Designing a nanobody against a Bacteroidota secretion system C-terminal sorting domain-containing protein

Target sequence: MIKKLLCVMLFLLSYGWTEAQQIATTTDNPLPLEEQLSFYPNPAKEEVQLTNTTGDLVECTVFNILGDKVVSKSLASVQTDLSLEHVPSGVYIVAFYYKGQTITERLIKE

Starting nanobody, numbered sequentially along the chain: EVQLVESGGGLVQAGGSLRLSCVASGIDISSSLAAWYRQPPGNERDWVATIFQGFIAYADSVKGRFTVSRDNAKNTLYLQMNSLEPEDTATYYCWDLIKRIWGQGTLVTVSS

Predicted complex (target, then binder):
Amino acid sequence: MIKKLLCVMLFLLSYGWTEAQQIATTTDNPLPLEEQLSFYPNPAKEEVQLTNTTGDLVECTVFNILGDKVVSKSLASVQTDLSLEHVPSGVYIVAFYYKGQTITERLIKE
Amino acid sequence: EVQLVESGGGLVQAGGSLRLSCVASGIDISSSLAAWYRQPPGNERDWVATIFQGFIAYADSVKGRFTVSRDNAKNTLYLQMNSLEPEDTATYYCWDLIKRIWGQGTLVTVSS
């Protein structure tokens, strides 16, 4: 009974380790994460272009200063367009989520 | 694993001052998006203040009376409340925007 539980746990850990190893090879790139994840322009008017050069999927969420999610986008490409057409003018927080890390920057919407 | 613990609430006379603390664990407050909210008795939670890096914003009802700050060495967020009014009576909550986690709250009662 203990051996069956240990085999299952080891199998699940090995499967997760294999997935983590694949992700790790893409996270070991030589550039700081802050240089791989960005957006332009800032200040922005109607849209921003989100840049993701990590080689992996990255999640991006824009928050207002009250903590409400304004828009979310999965970044599977090097460049992704994000519309701000219906976003009121003001100060926002752009958060990139990648492998347990979070990069945040201030966005000014005009 | 992420935890926020508020303290410093209590009973105070109108016109008085209190300083609330929010000690964070499992997250680095210096890179965190943090906010203070309050819930008056029988009402919804209202936003009070947000701090993010060098950006700070306050609700109109507390501008000039409340000051948010942080001590990165202690991983602690503060809310200095001056010129307290009975309308400031509420349970005050610390909130992390990225992890979307609340603290337990600390009660502030302002008597006239």
């Amino acid at each position: 009974m203990i051996k069956k539980l240990l085999c299952v746990m080891l199998f699940l850990l090995s499967y997760g380790w294999t997935e983590a190893q694949q992700i790790a090879t893409t996270t070991d790139n030589p550039l700081p994460l802050e240089e791989q994840l960005s957006f332009y322009p800032n200040p922005a008017k109607e849209e921003v272009q989100l840049t993701n050069t990590t080689g992996d999927l990255v999640e991006c969420t824009v928050f207002n200063i009250l903590g409400d999610k304004v828009v979310s986008k999965s970044l599977a490409s090097v460049q992704t367009d994000l519309s701000l057409e219906h976003v009121p003018s003001g100060v926002y927080i752009v958060a990139f989520y990648y492998k347990g890390q979070t990069i945040t920057e201030r966005l000014i919407k005009e | 694993e992420v935890q926020l613990v508020e303290s410093g609430g209590g009973l105070v006379q109108a016109g008085g001052s209190l300083r609330l603390s929010c000690v964070a664990s499992g997250i680095d407050i210096s890179s965190s998006l943090a906010a203070w909210y309050r819930q008056p008795p029988g009402n919804e939670r209202d936003w009070v203040a947000t701090i993010f890096q060098g950006f700070i914003a306050y609700a109109d009802s507390v501008k000039g009376r409340f000051t948010v700050s942080r001590d990165n060495a202690k991983n602690t967020l503060y809310l200095q409340m001056n010129s307290l009014e009975p309308e400031d009576t509420a349970t005050y909550y610390c909130w992390d925007l990225i992890k979307r986690i609340w603290g337990q709250g600390t009660l502030v009662t302002v008597s006239s």

Every structure and every effect on binding here is computed, not measured.

1. Q: How do the binder mutations p.Gln53Glu in CDR2 and p.Leu97Val in CDR3 rate together? A: Beneficial to predicted binding, and both are kept. Gln53 grazed target Thr104, while Glu53 has no lasting partner. Val97 holds leucine's contact with target Gly67 and adds Phe63, and binder Thr50 and Ile98 newly meet target Ile65 and Phe63, respectively. Compact valine may allow closer seating, but neither mutation is tested alone.

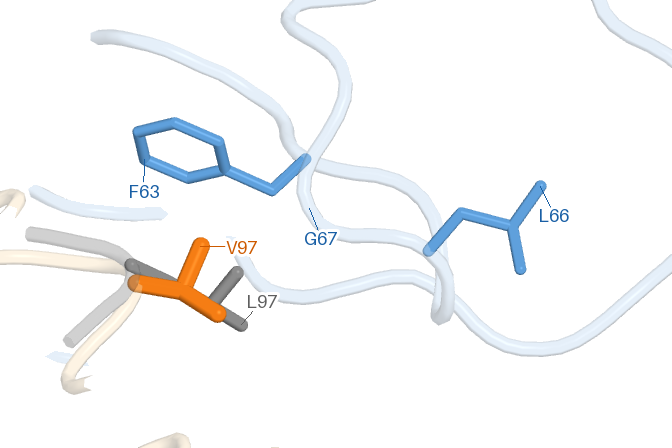
Binder p.Leu97Val, with the old side chain gray, the new one orange, and target Phe63, Leu66 and Gly67 blue. Dashes in these pictures mark polar contacts in a single prediction; a bond that most other predictions lack is treated as absent in the text.

2. Q: Is p.Phe55Met in CDR2 good or bad for predicted binding? A: Bad, and it is dropped. Phe55 lies against target Ile65 and Val91, whereas the methionine candidate cannot be placed reliably. A flexible chain may cover this nonpolar patch less steadily than a ring.

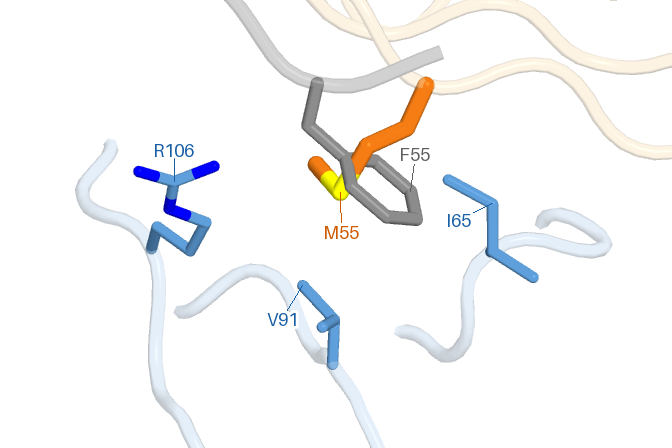
Binder p.Phe55Met near target Ile65, Val91 and Arg106.

3. Q: Does p.Ile98Phe in CDR3 improve, impair or maintain predicted binding? A: It likely maintains it, so Ile98 stays. The ring keeps target Phe63 and Thr104 and reaches Ile93 and Ala95, but gives up Thr102 and Tyr97, including a backbone hydrogen bond to the latter. Gains and losses seem to cancel.

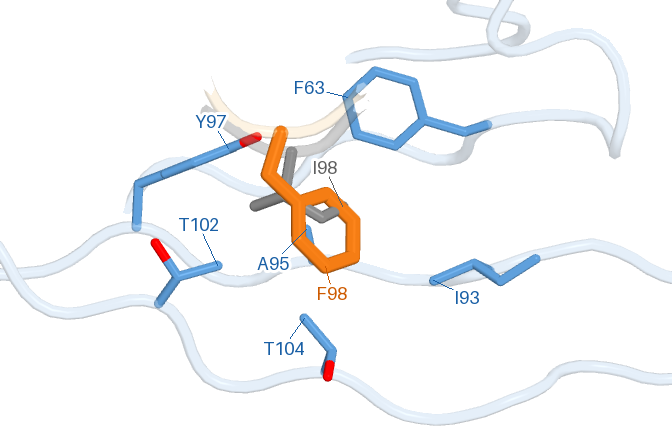
Binder p.Ile98Phe among target Phe63, Ile93, Ala95, Tyr97, Thr102 and Thr104.

4. Q: Does p.Phe52Tyr in CDR2 damage binding? A: No, predicted binding improves, and Tyr52 is kept. Phenylalanine rested along target Ile93, Thr104, Glu105 and Arg106. Tyrosine still covers Ile93 and Thr104, and now hydrogen-bonds to the Thr104 side chain and the backbone of Thr104 and Glu105. Its hydroxyl probably suits the polar groups exposed along this strand.

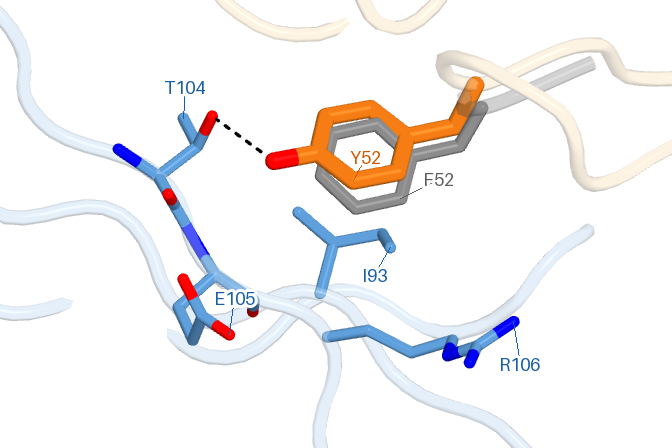
Binder p.Phe52Tyr beside target Ile93, Thr104, Glu105 and Arg106.

5. Q: How do p.Val97Phe and p.Arg100Tyr, both in CDR3, rate? A: Very harmful to predicted binding, and both are dropped. No dependable complex emerges. Val97 and Arg100 both touched target Phe63, and Arg100 hydrogen-bonded to the Gly67 backbone. Crowding by the new rings or loss of that bond could be responsible.

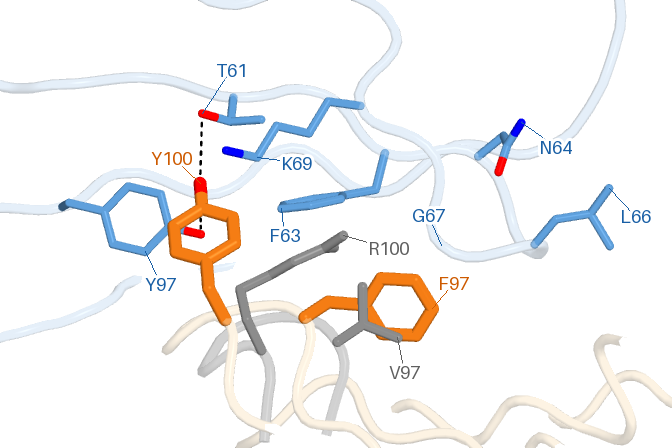
Binder p.Val97Phe and p.Arg100Tyr near target Phe63, Gly67 and Lys69.

6. Q: Are p.Leu33Thr in CDR1, with p.Thr50Val and p.Tyr52Trp in CDR2, good or bad for predicted binding? A: Very bad, so none is kept. The binding mode becomes uncertain. Leu33 covered target Phe63 and Ile93, Thr50 hydrogen-bonded to the Ile65 backbone, and Tyr52 bonded to Thr104 and Glu105. The candidate shortens the leucine and removes both hydroxyls, so the blame cannot be divided.

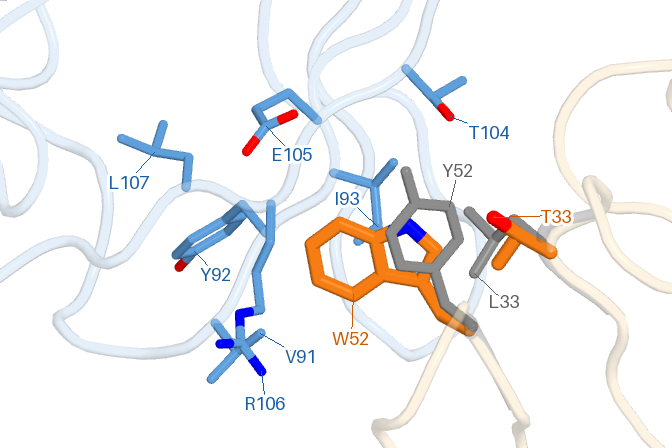
Binder p.Tyr52Trp and p.Leu33Thr, overlaid on the earlier pose, near target Ile93, Thr104, Glu105 and Arg106.

7. Q: Does p.Val97Thr improve, impair or maintain predicted binding? A: It likely impairs it severely, and Val97 stays. Valine sits against target Phe63 and Gly67, while threonine leaves no trustworthy placement. The two have nearly the same shape, which suggests that this spot rejects a hydroxyl in place of a methyl.

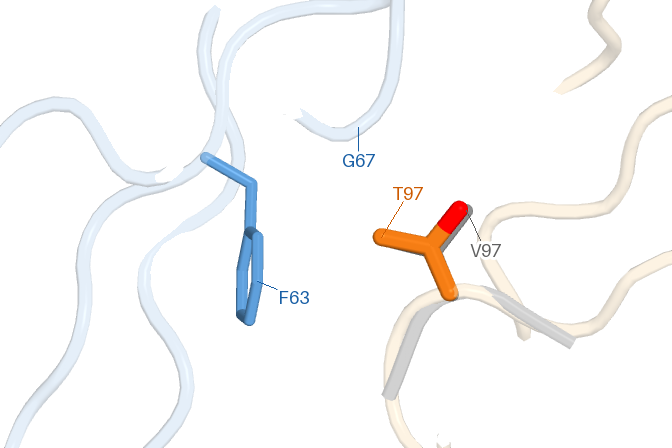
Binder p.Val97Thr beside target Phe63 and Gly67.

8. Q: Does p.Ile98Phe damage binding now that the binder has Tyr52? A: No, predicted binding improves, and Phe98 joins the best design so far. The ring again trades side-chain contact with target Tyr97 for Ile93 and Ala95, but this time Thr102 and the backbone bond to Tyr97 survive. That apparently outweighs binder Tyr52 losing its bond to the target Thr104 backbone. A mutation's value can depend on its neighbours.

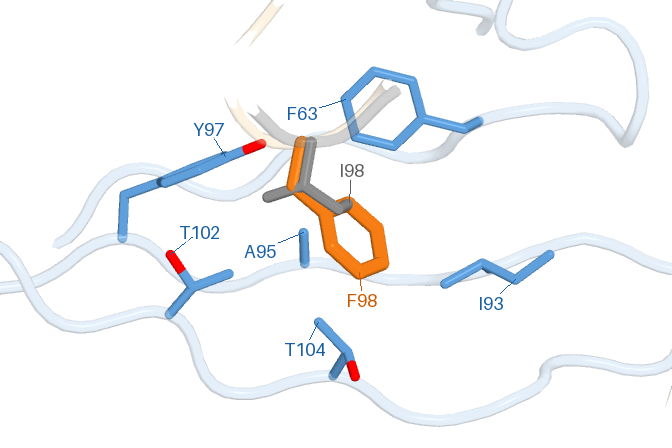
Binder p.Ile98Phe among target Phe63, Ile93, Ala95, Tyr97, Thr102 and Thr104.

9. Q: How does p.Ser30Glu in CDR1 rate? A: Most likely neutral for predicted binding, and Ser30 stays. Neither serine nor glutamate makes lasting contact with the target, so the added charge seems to have nothing to act on.

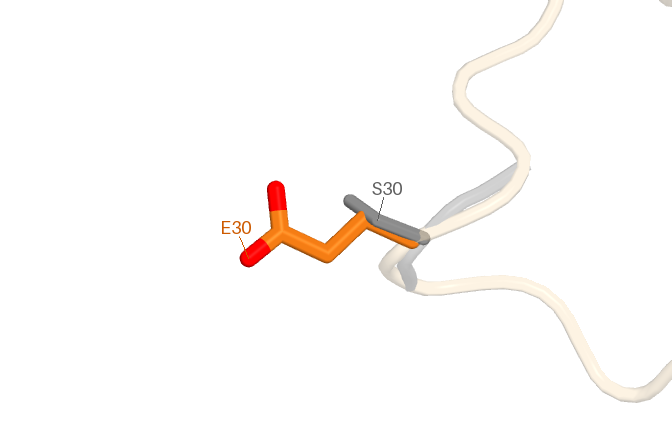
Binder p.Ser30Glu, with no target residue close enough to draw.

10. Q: Is p.Phe55Trp good or bad for predicted binding? A: Bad, and it is dropped. Tryptophan meets target Ile65 and Val91 just as phenylalanine does. The larger ring gains no partner, but the contacts do not explain the decline.

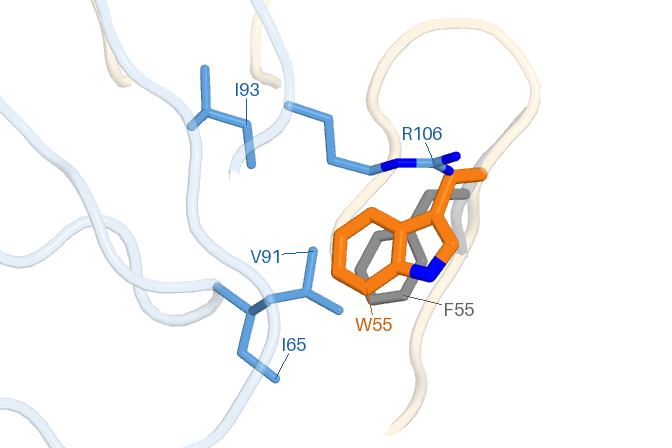
Binder p.Phe55Trp near target Ile65, Val91, Ile93 and Arg106.

11. Q: Does p.Trp95His in CDR3 improve, impair or maintain predicted binding? A: It likely impairs it greatly, so Trp95 stays. Tryptophan lies over target Gly67, where the lack of a side chain lets a broad ring approach the backbone. Histidine loses that contact and the binder shifts. Its Leu33 moves from target Phe63 and Ile93 to Ile65 and Gly67, and its Thr50 bonds to the target Leu66 backbone while its Tyr37 lets go. Trp95 appears to help set the orientation.

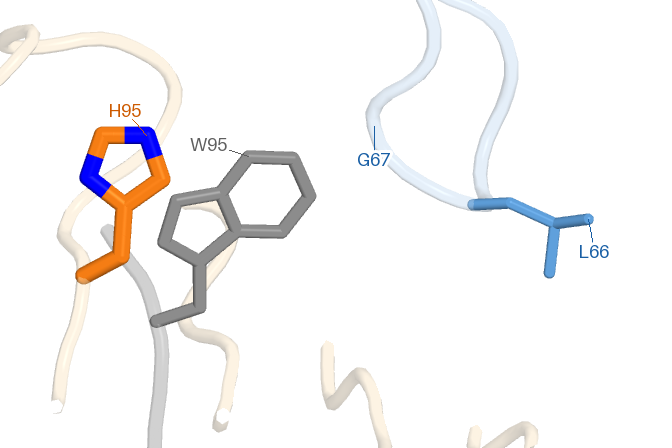
Binder p.Trp95His beside target Leu66 and Gly67.

12. Q: Does p.Leu33Glu damage binding? A: Yes, predicted binding suffers badly, and the mutation is dropped. Leucine nestles against target Phe63 and Ile93, whereas glutamate yields no credible complex. Burying a charge against these nonpolar side chains probably costs too much.

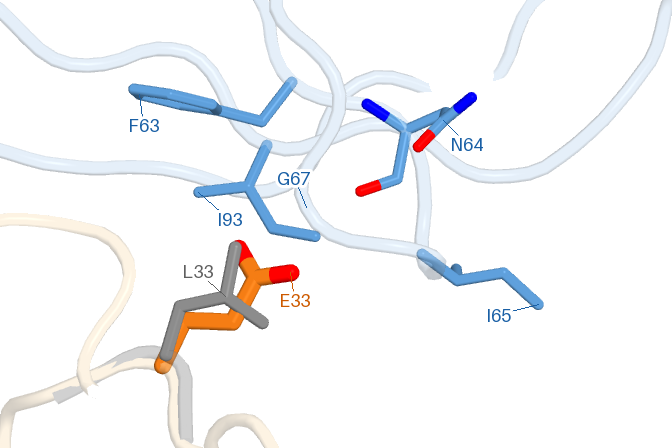
Binder p.Leu33Glu, overlaid on the earlier pose, near target Phe63, Ile65 and Ile93.

13. Q: How does p.Leu33Met rate? A: Beneficial to predicted binding, and Met33 is carried forward. It keeps target Phe63 and Ile93 and also reaches Ile65. A longer, flexible chain that remains nonpolar seems to fill this patch more fully.

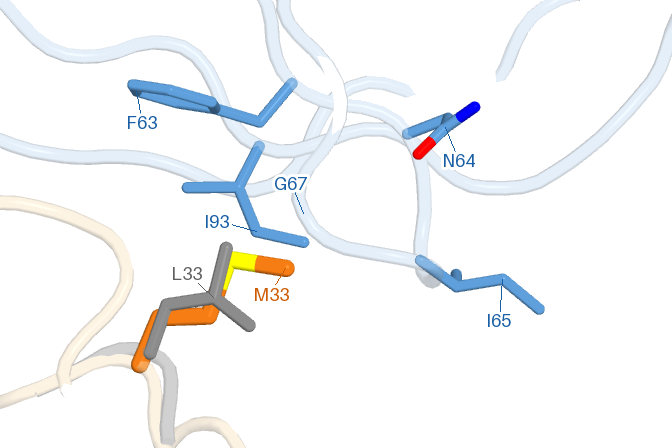
Binder p.Leu33Met near target Phe63, Ile65 and Ile93.

14. Q: Are p.Thr50Val, p.Val97Ile and p.Phe98Tyr together good or bad for predicted binding? A: Very bad, and all are dropped. The binder finds no convincing position. Valine cannot make Thr50's bond to the target Ile65 backbone, isoleucine adds bulk by Phe63 and Gly67, and tyrosine brings a hydroxyl toward Ile93 and Ala95. Val50 also featured in candidate 6, which makes it suspect, though it is never tested alone.

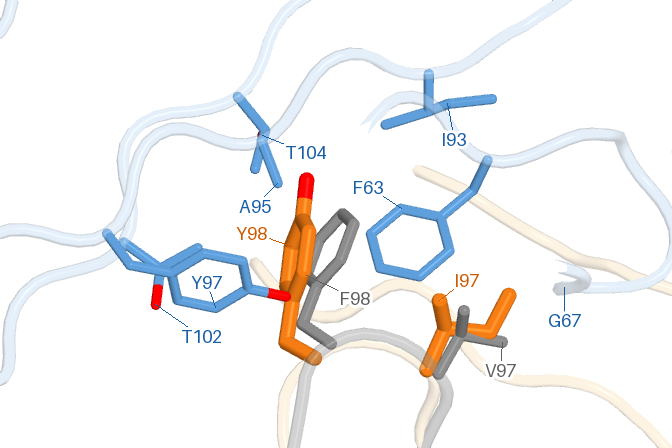
Binder p.Phe98Tyr and p.Val97Ile, overlaid on the earlier pose, near target Phe63, Gly67, Ile93 and Ala95.

15. Q: Does p.Tyr52Lys improve, impair or maintain predicted binding? A: It likely impairs it greatly, so Tyr52 stays. Lysine still touches target Ile93 and bonds to Thr104, but the bond to the Glu105 backbone goes, and binder Met33 loses target Phe63. A thin chain may replace the ring poorly, and its positive charge may be unwelcome near target Arg106.

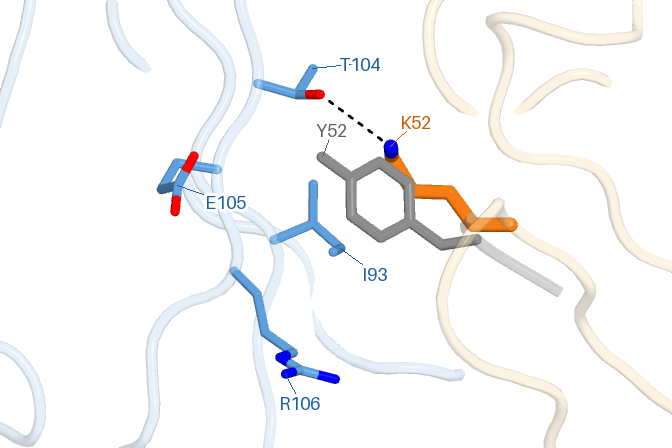
Binder p.Tyr52Lys beside target Ile93, Thr104, Glu105 and Arg106.

16. Q: Do p.Thr50Trp and p.Phe55Trp damage binding? A: Yes, predicted binding suffers heavily, and neither is kept. Thr50 and Phe55 both met target Ile65, and with tryptophans there the complex is no longer reliably modelled. Trp55 alone was less harmful in an earlier background, so crowding and the lost hydroxyl at position 50 plausibly add to the damage.

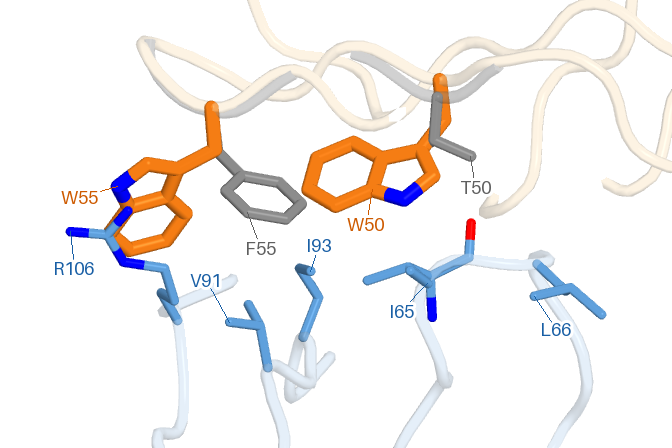
Binder p.Thr50Trp and p.Phe55Trp, overlaid on the earlier pose, near target Ile65, Leu66 and Val91.

17. Q: How does p.Trp95Met rate? A: Very harmful to predicted binding, and it is dropped. Methionine fails to hold tryptophan's contact with target Gly67, and binder Met33 slips off target Phe63. Taken with histidine, this suggests that neither a nonpolar chain nor a small ring can replace the broad indole.

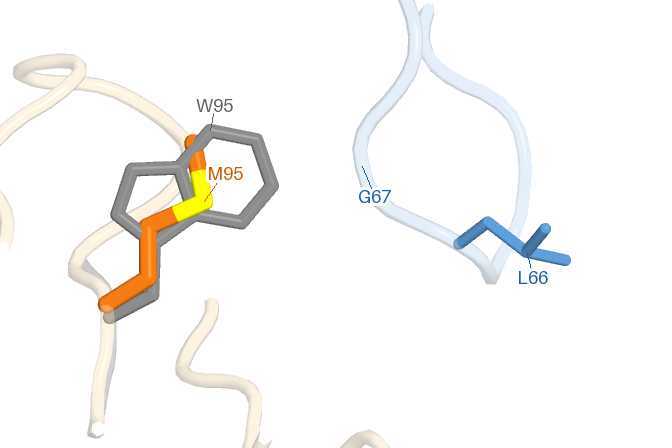
Binder p.Trp95Met beside target Leu66 and Gly67.

18. Q: Are p.Ala34Met in CDR1, with p.Gly54Asp and p.Phe55Leu in CDR2, good or bad for predicted binding? A: Good, and all are kept. Gly54 had no steady partner, but Asp54 forms a salt bridge with target Arg106, and binder Glu53 now does too. Leu55 only brushes target Ile65 and Val91, where phenylalanine sat firmly, along with Ile93 and Arg106. Position 34 stays off the target, and binder Met33 loses target Phe63. Charge pairing is the likeliest gain, though no mutation is isolated.

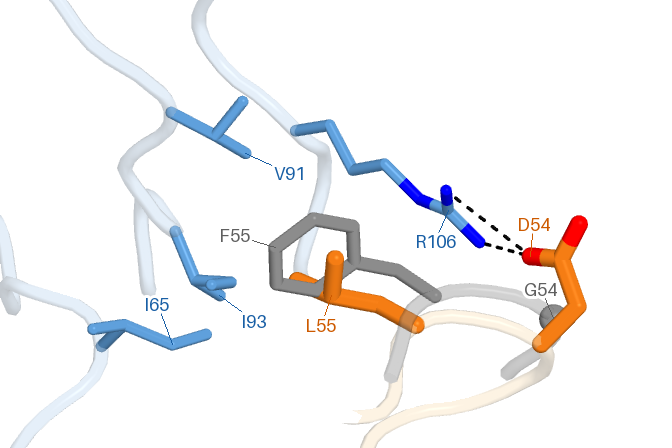
Binder p.Phe55Leu and p.Gly54Asp near target Ile65, Val91, Ile93 and Arg106.

19. Q: Do p.Met33Pro and p.Leu55Met improve, impair or maintain predicted binding? A: They likely impair it severely, and both are dropped. No dependable arrangement is found. Proline probably cannot match Met33's reach to target Ile65 and Ile93, and it may distort CDR1. Met55 replaces a lightly touching leucine and was unfavorable alone in candidate 2, so either mutation could contribute.

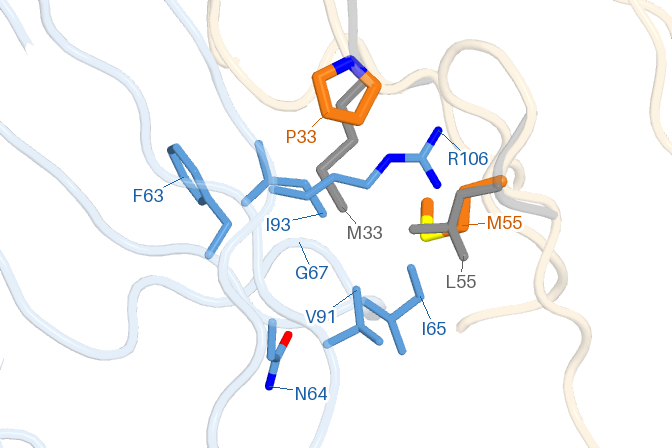
Binder p.Leu55Met and p.Met33Pro, overlaid on the earlier pose, near target Phe63, Ile65, Val91 and Ile93.

Candidate 18 is the best overall, with a confidently modelled interface and far better predicted binding than the start. It carries p.Leu33Met, p.Ala34Met, p.Phe52Tyr, p.Gln53Glu, p.Gly54Asp, p.Phe55Leu, p.Leu97Val and p.Ile98Phe.

Final sequence: EVQLVESGGGLVQAGGSLRLSCVASGIDISSSMMAWYRQPPGNERDWVATIYEDLIAYADSVKGRFTVSRDNAKNTLYLQMNSLEPEDTATYYCWDVFKRIWGQGTLVTVSS

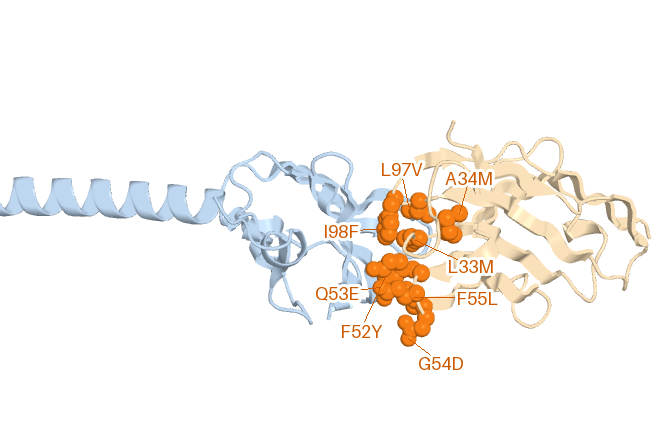
The final complex, with the target pale blue, the binder pale orange, and side chains that differ from the start as orange spheres.

What does this target want from a binder? The predictions favor nonpolar cover for the surface around its Phe63, Ile65 and Ile93: flexible methionine at binder position 33, compact valine at 97 and, once Tyr52 is present, phenylalanine at 98. They favor binder Trp95 over target Gly67, and binder Tyr52 to combine a ring with hydrogen bonding at target Thr104. Acidic residues at binder positions 53 and 54 suit target Arg106, with Leu55 accepted alongside them.

The favored designs also retain binder Trp47 against target Ile65 and Leu66, and the hydrogen bonds from binder Thr50, Tyr37 and Arg100 to the backbone of target Ile65, Leu66 and Gly67, respectively. Arg100 does sit near the like-charged target Lys69.

The predictions argue against a negative charge at binder position 33, a hydroxyl at 97, lysine at 52, smaller residues at 95, and methionine or tryptophan at 55. Replacing binder Thr50 also looks risky, although that evidence comes only from combined mutations.